Interviewer: What is the target, and where does the binder sit?

Designer: It is an HTH arsR-type domain-containing protein from Kocuria palustris. The binder, a nanobody, covers a site where strands and loops offer hydrophobic patches and exposed backbone, bordered by glutamates. All structures and binding effects here are computed predictions, not laboratory measurements.

Interviewer: Here is the target sequence: MAYMMRVPSQPSAVHEAAQLLGNTLRLAILNLLREGPFSRAYAADRLGVNESNLSRQLSILTEHDLVTAEMMPGRGRPMLYAINEEAVETMLTLVGNYVRGLPLDRD

And the starting nanobody: EVQLVESGGGLVQPGGSLRLSCVGSGREVIFKTLGWYRQAPGQEPEFLARIGRSGYIRYADSVKGRFTISRDLAKSTVYLQMDYLKPEDTAVYYCNAWSPDRGLSAWGQGTQVTVSS

A model of the two together, with the target as the first chain:
């Protein structure tokens, strides 16, 4: 993940959310994957980016549970990716509450 | 928990048609996004079509105009009508029921479609 300045008084969960959401390609991936499970190749084609760049960003999103990865049945057990809407909504709410000075989501 | 069973695959000549069916167990399937995917030997999986809970439909560009998705909610069934079939359509076809809230899918076991003269 690209470096972002650590603000000492900022909760680490807010810092992580800013890192994950502060990338234009990652936001585009999340938006696309609301439409259903897609392969890396299909997503890259739809977004007009190369598969290597997409794969790197998909790995980050999957590692942080904003995207799920599942094996499609069939030969080679190919991977498909889909949005985890509950995780994404939780993160958006956390950031929104922080920016507004509201209590952070404790769940 | 949702189980899906595809049928209707087979051998067909180029230019022919097939209609695939996918029957879901339980009524919960009608509240999910239903779709069709395929995988040809040695290829990445390919999204083909989906129909959302509201009836909203999307096709992949590669099949638009030749394939038609539809559903029968009373029978918990989704269909894929495939027309003007080409050898390149040869693949295993999979039905999918998906819920975006947790990003979870149910899949059928697949049905083989072979387009060959």
């Amino acid at each position: 993940m690209a470096y972002m300045m650590r603000v000492p008084s900022q909760p680490s969960a807010v810092h992580e959310a800013a890192q994950l959401l502060g990338n234009t390609l990652r936001l585009a991936i999340l938006n696309l994957l609301r439409e259903g499970p897609f392969s890396r190749a299909y997503a890259a084609d739809r977004l007009g980016v190369n598969e290597s760049n997409l794969s790197r960003q998909l790995s980050i999103l999957t590692e942080h549970d904003l995207v799920t990865a599942e094996m499609m049945p069939g030969r080679g057990r190919p991977m498909l990716y889909a949005i985890n809407e509950e995780a994404v909504e939780t993160m958006l709410t956390l950031v929104g509450n922080y920016v507004r000075g509201l209590p952070l989501d404790r769940d | 928990e949702v189980q899906l069973v595809e049928s209707g695959g087979g051998l067909v000549q180029p230019g022919g048609s097939l209609r695939l069916s996918c029957v879901g167990s339980g009524r919960e399937v009608i509240f999910k996004t239903l779709g069709w995917y395929r995988q040809a030997p040695g290829q990445e999986p390919e999204f083909l079509a989906r129909i959302g809970r509201s009836g909203y439909i999307r096709y992949a560009d590669s099949v638009k105009g030749r394939f038609t998705i539809s559903r029968d909610l009373a029978k918990s069934t989704v269909y894929l009508q495939m027309d003007y079939l080409k050898p390149e359509d040869t693949a295993v076809y999979y039905c999918n029921a998906w819920s975006p809230d947790r990003g979870l899918s149910a899949w059928g076991q697949g049905t083989q479609v072979t387009v060959s003269s």

Numbering runs sequentially along each chain, without an antibody scheme. The first mutant is Asn96→Gly + Gly103→Asn, in the binder's CDR3 loop. What happens?

Designer: Asn96 grazes target Pro37 and Glu70, while Gly103's backbone hydrogen-bonds to target Thr68. Predicted affinity falls sharply. No reliable pose emerges, and neither edit can be blamed alone.

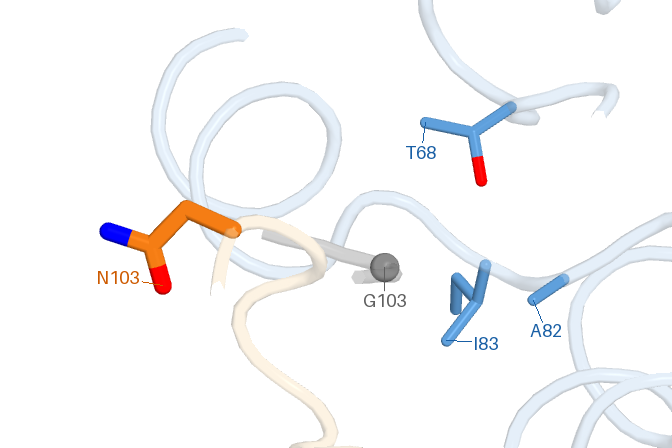
Gly103→Asn overlaid on the starting pose, with the old residue gray, the new orange, and target Thr68, Ala82 and Ile83 blue. Here and below, any dashes link polar atoms that lie close in one sampled model; the description keeps to bonds found in a majority of the models.

Interviewer: What about Asp101→Arg, also in CDR3?

Designer: Asp101 makes backbone-to-backbone hydrogen bonds with target Glu85 and Glu86. The edit is predicted to be harmless but no help, so the start remains the current lead. Arginine keeps those bonds, which probably explains why reversing the charge matters little.

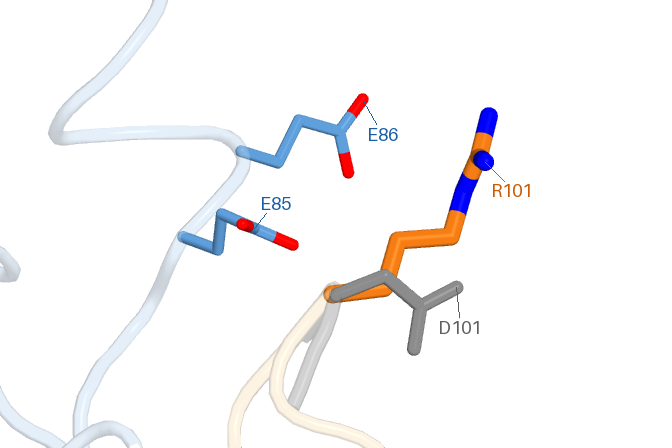
Asp101→Arg beside target Glu85 and Glu86.

Interviewer: And Asn96→Lys?

Designer: That asparagine only brushes target Pro37 and Glu70. Predicted binding is much weaker, with no dependable pose. A long, charged side chain may not fit there, even near a glutamate.

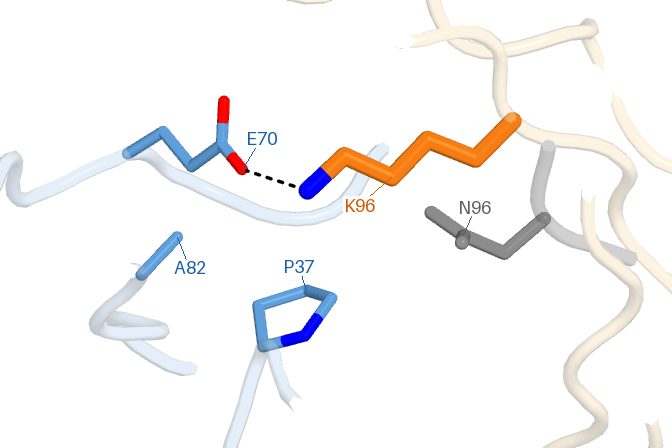
Asn96→Lys with target Pro37, Glu70 and Ala82.

Interviewer: How does Trp98→Phe + Ser99→Asp + Asp101→Arg fare?

Designer: In CDR3, Trp98 lies against target Arg34 through Pro37, Ala82 and Ile83. Ser99 has no lasting contact, and Asp101 has its backbone bonds. This mutant is predicted to bind better and becomes the current lead.

Phe98 covers just target Gly36, Pro37 and Ala82, Arg101 adds a salt bridge to target Glu86, and binder Asn96 settles against Pro37. Binder Gln39 and Arg50 lose hydrogen bonds to the target backbone. The smaller ring may seat more neatly, but the three edits share the credit.

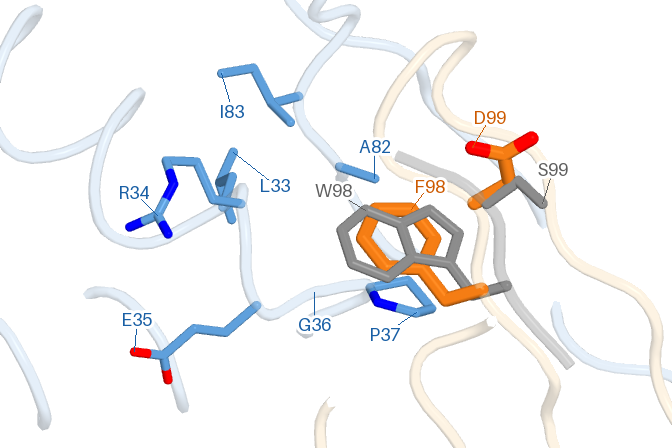
Trp98→Phe + Ser99→Asp near target Leu33 through Pro37, Ala82 and Ile83.

Interviewer: From there, what does Gly103→Ser do?

Designer: Gly103's backbone now bonds to target Thr68 and Ile83. The edit is expected to reduce affinity. Serine bonds to both and touches target Asn84, but binder Arg101 loses its backbone bond to Glu85, and binder Arg102 its salt bridge to Glu86. Making room for a side chain seems to displace the neighboring loop residues.

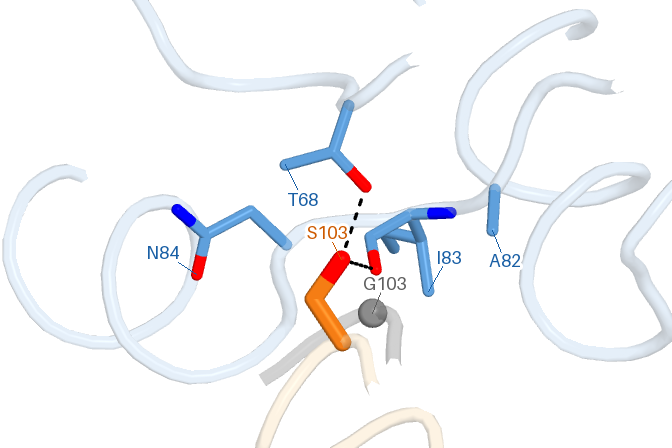
Gly103→Ser among target Thr68, Ala82, Ile83 and Asn84.

Interviewer: And Phe98→Ala?

Designer: The ring rests on target Gly36, Pro37 and Ala82. Without it, predicted affinity falls. Alanine hardly reaches Gly36 and Pro37, and the lost packing apparently outweighs binder Arg50 regaining its bond to the backbone of target Glu35.

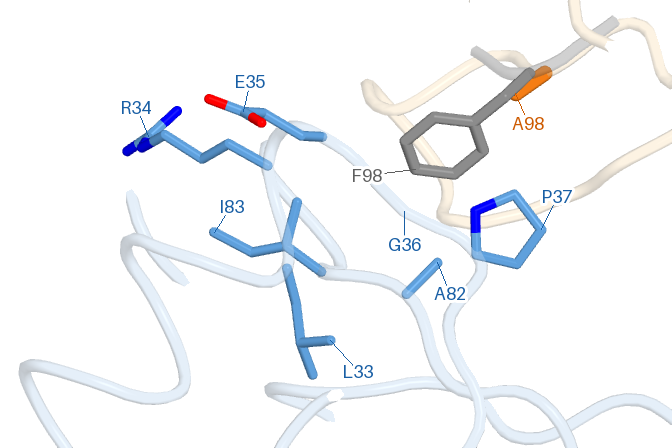
Phe98→Ala facing target Gly36, Pro37 and Ala82.

Interviewer: What about Asn96→Arg + Phe98→Tyr?

Designer: Both original residues lean on target Pro37, with Phe98 also covering Gly36 and Ala82. The pair is predicted to be very harmful, and its placement is uncertain. Arginine may repeat lysine's trouble at 96, so tyrosine cannot be judged separately.

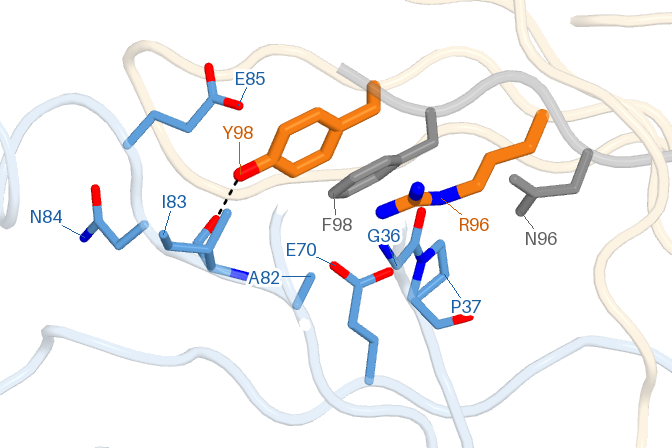
Asn96→Arg + Phe98→Tyr with target Gly36, Pro37, Glu70 and Ala82.

Interviewer: How about Phe98→Val + Pro100→Tyr + Ser105→Arg, all in CDR3?

Designer: Phe98 covers the patch around target Pro37, Pro100 pairs backbones with target Glu85, and Ser105 hydrogen-bonds to target Glu70. Predicted binding is far weaker. Lost ring packing or crowding at 105 could contribute, but there is no trustworthy pose to inspect.

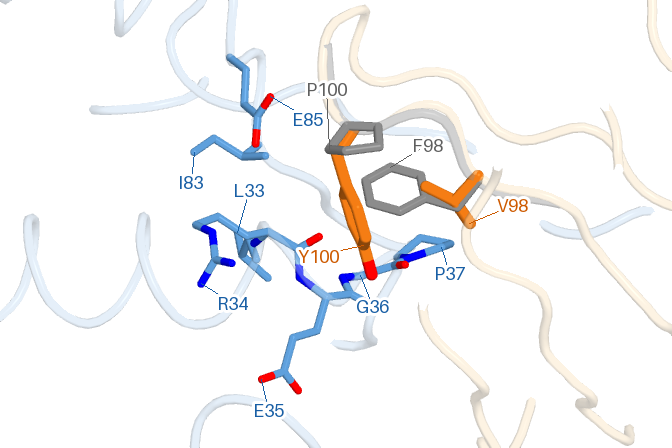
Phe98→Val + Pro100→Tyr overlaid on the current lead's pose, near target Arg34, Pro37 and Glu85.

Interviewer: And Arg50→Tyr + Arg101→Ser + Ser105→His?

Designer: Arg50, in CDR2, touches target Glu35. Arg101 engages target Glu85 and Glu86, and Ser105 bonds to target Glu70. Predicted affinity falls steeply, leaving no convincing pose. Removing two positive charges beside glutamates and enlarging residue 105 are both plausible causes.

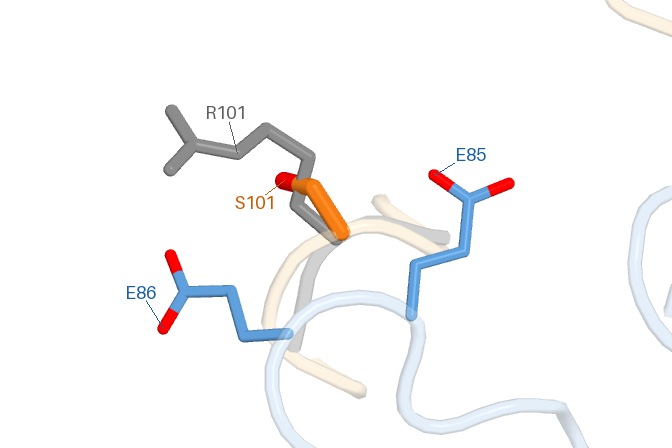
Arg101→Ser beside target Glu85 and Glu86.

Interviewer: What does Thr33→Ser do, in CDR1?

Designer: Thr33 makes no consistent contact with the target. The edit is expected to enhance affinity and joins the current lead. Serine makes none either, but binder Arg50 gains hydrogen bonds to the backbone of target Glu35 and Gly36. Removing a methyl group may give that arginine room to reposition.

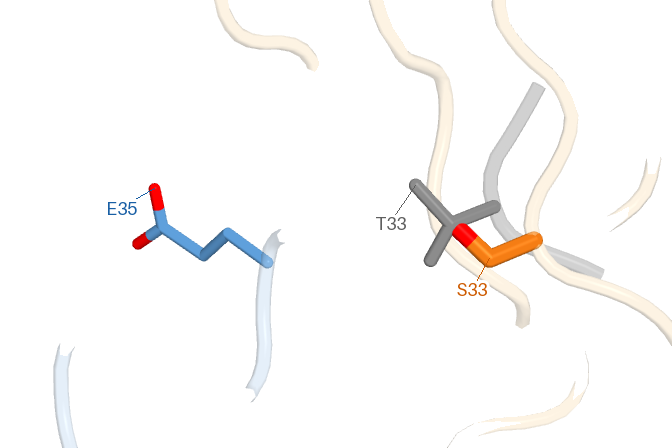
Thr33→Ser with target Glu35.

Interviewer: And Lys32→Arg + Leu104→Thr?

Designer: Lys32, in CDR1, has no stable target partner, and Leu104, in CDR3, skims target Glu70. Predicted binding is stronger, so both edits carry forward. The contacts are essentially unchanged and do not explain the gain.

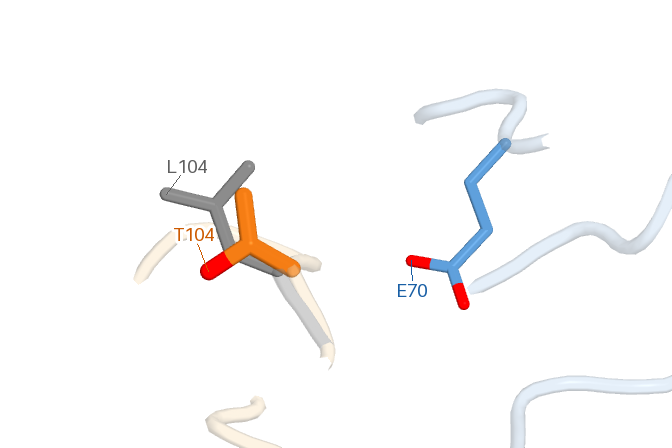
Leu104→Thr near target Glu70.

Interviewer: What comes of Arg53→Asn + Tyr56→Met + Thr104→Gln?

Designer: In CDR2, Arg53 forms a salt bridge with target Glu85 and Tyr56 grazes target Glu35. Thr104 brushes target Glu70. Predicted affinity is about level, so the current lead stays. Asn53 and Met56 hold no steady contacts, while Gln104 still skims Glu70. That salt bridge looks dispensable, unless the other edits compensate.

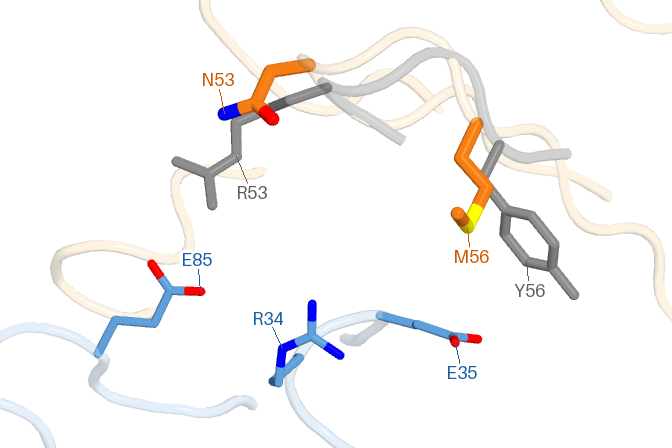
Arg53→Asn + Tyr56→Met with target Arg34, Glu35 and Glu85.

Interviewer: How does Phe98→Thr fare?

Designer: Phe98 still spans target Gly36, Pro37 and Ala82. This mutant is predicted to bind much worse. Threonine reaches only Pro37, binder Arg58 stops packing against target Glu35, and binder Trp107 loses its hydrogen bond to target Glu70. A short, branched, polar residue probably suits this nonpolar patch poorly.

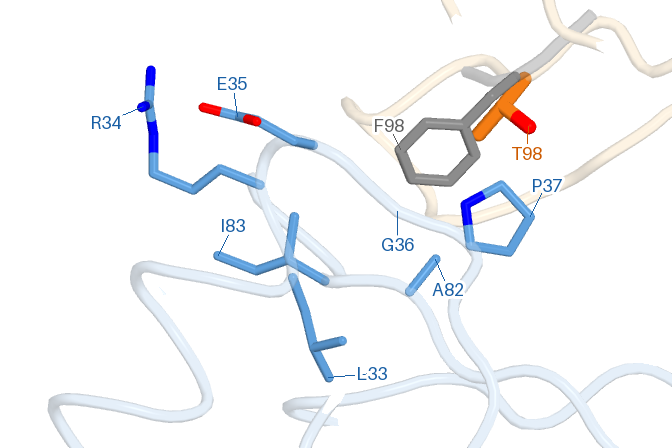
Phe98→Thr facing target Gly36, Pro37 and Ala82.

Interviewer: And Ser105→Tyr?

Designer: Ser105 holds target Glu70 through both backbone and side chain. The edit is expected to reduce affinity greatly. Tyrosine lies against target Pro37, Glu70 and Ala82 and bonds to the backbone of Glu70 and Leu80, yet binder Trp107 loses its bond to Glu70. The added contacts apparently cannot replace the hydrogen bonding that a small serine allows around that glutamate.

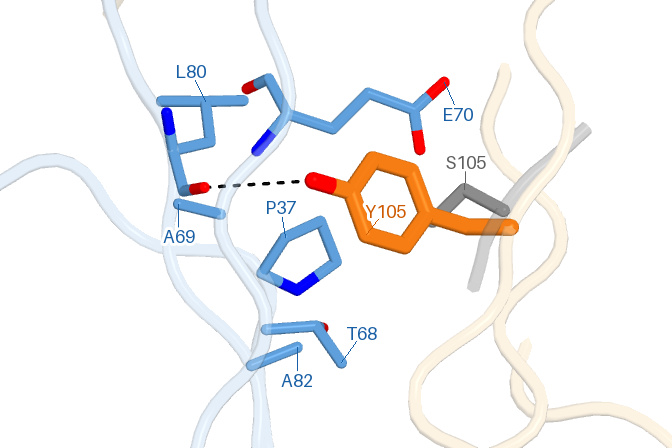
Ser105→Tyr among target Pro37, Glu70, Leu80 and Ala82.

Interviewer: What about Pro100→Tyr + Arg102→Tyr?

Designer: Pro100 has its backbone bond to target Glu85, and Arg102 rests against target Glu86. Together the edits are predicted to be harmful. Both contacts persist, and Tyr100 adds packing with target Arg34 and Glu85, but binder Arg50 now touches target Gly36 without hydrogen-bonding to it. Losing proline's rigidity or a positive charge near glutamates may be the cost.

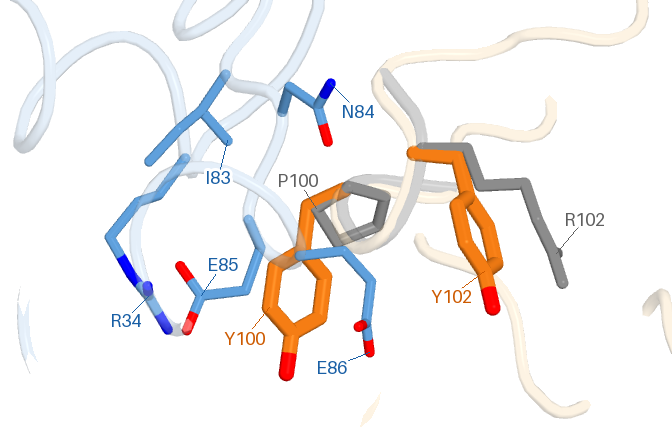
Pro100→Tyr + Arg102→Tyr near target Arg34, Glu85 and Glu86.

Interviewer: And Phe98→Met?

Designer: That replaces the ring on target Gly36, Pro37 and Ala82. Predicted binding is weaker. Methionine touches the same residues, so contacts alone give no explanation. A flexible chain may fit less snugly than a flat, rigid ring.

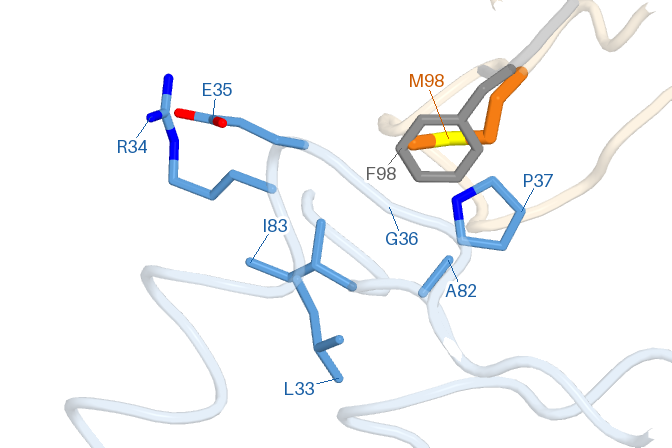
Phe98→Met facing target Gly36, Pro37 and Ala82.

Interviewer: Which design comes out best overall?

Designer: The one carrying Lys32→Arg + Thr33→Ser + Trp98→Phe + Ser99→Asp + Asp101→Arg + Leu104→Thr. It is predicted to bind far better than the start, with a confidently modelled interface.

Its sequence is: EVQLVESGGGLVQPGGSLRLSCVGSGREVIFRSLGWYRQAPGQEPEFLARIGRSGYIRYADSVKGRFTISRDLAKSTVYLQMDYLKPEDTAVYYCNAFDPRRGTSAWGQGTQVTVSS

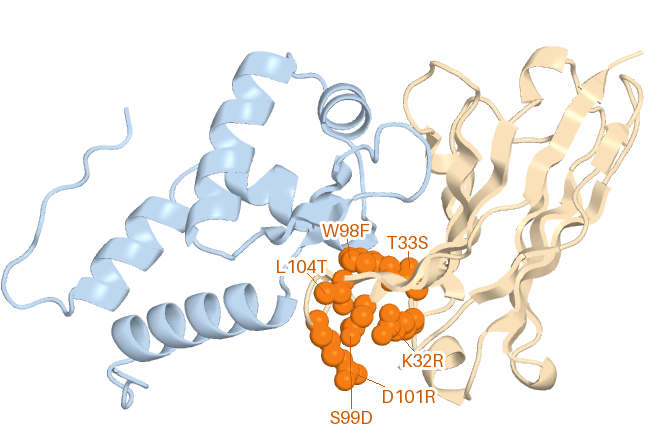
The final complex, with the target pale blue, the binder pale orange, and side chains that differ from the start as orange spheres.

Interviewer: So what does this target want from a binder?

Designer: The predictions favor a closely fitting CDR3. That means phenylalanine at 98 over target Gly36, Pro37 and Ala82, a modest asparagine at 96, glycine at 103 against target Thr68 and Ile83, and a small hydrogen-bonding serine at 105 for target Glu70. Binder residues 100 and 101 hold target Glu85 and Glu86 through backbone bonds, with either charge tolerated at 101. Serine at 33 seems to help binder Arg50 reach the target backbone.

The unedited framework supplies a broad hydrophobic surface. Its Tyr37, Pro45, Tyr94 and Trp107 gather around target Met72, and its Phe47 meets target Phe38 and Tyr42.

The predictions disfavor long, positive side chains at 96, small or flexible replacements at 98, a side chain at 103, and bulk at 105. Extra contacts are a poor guide here when they disturb existing hydrogen bonds.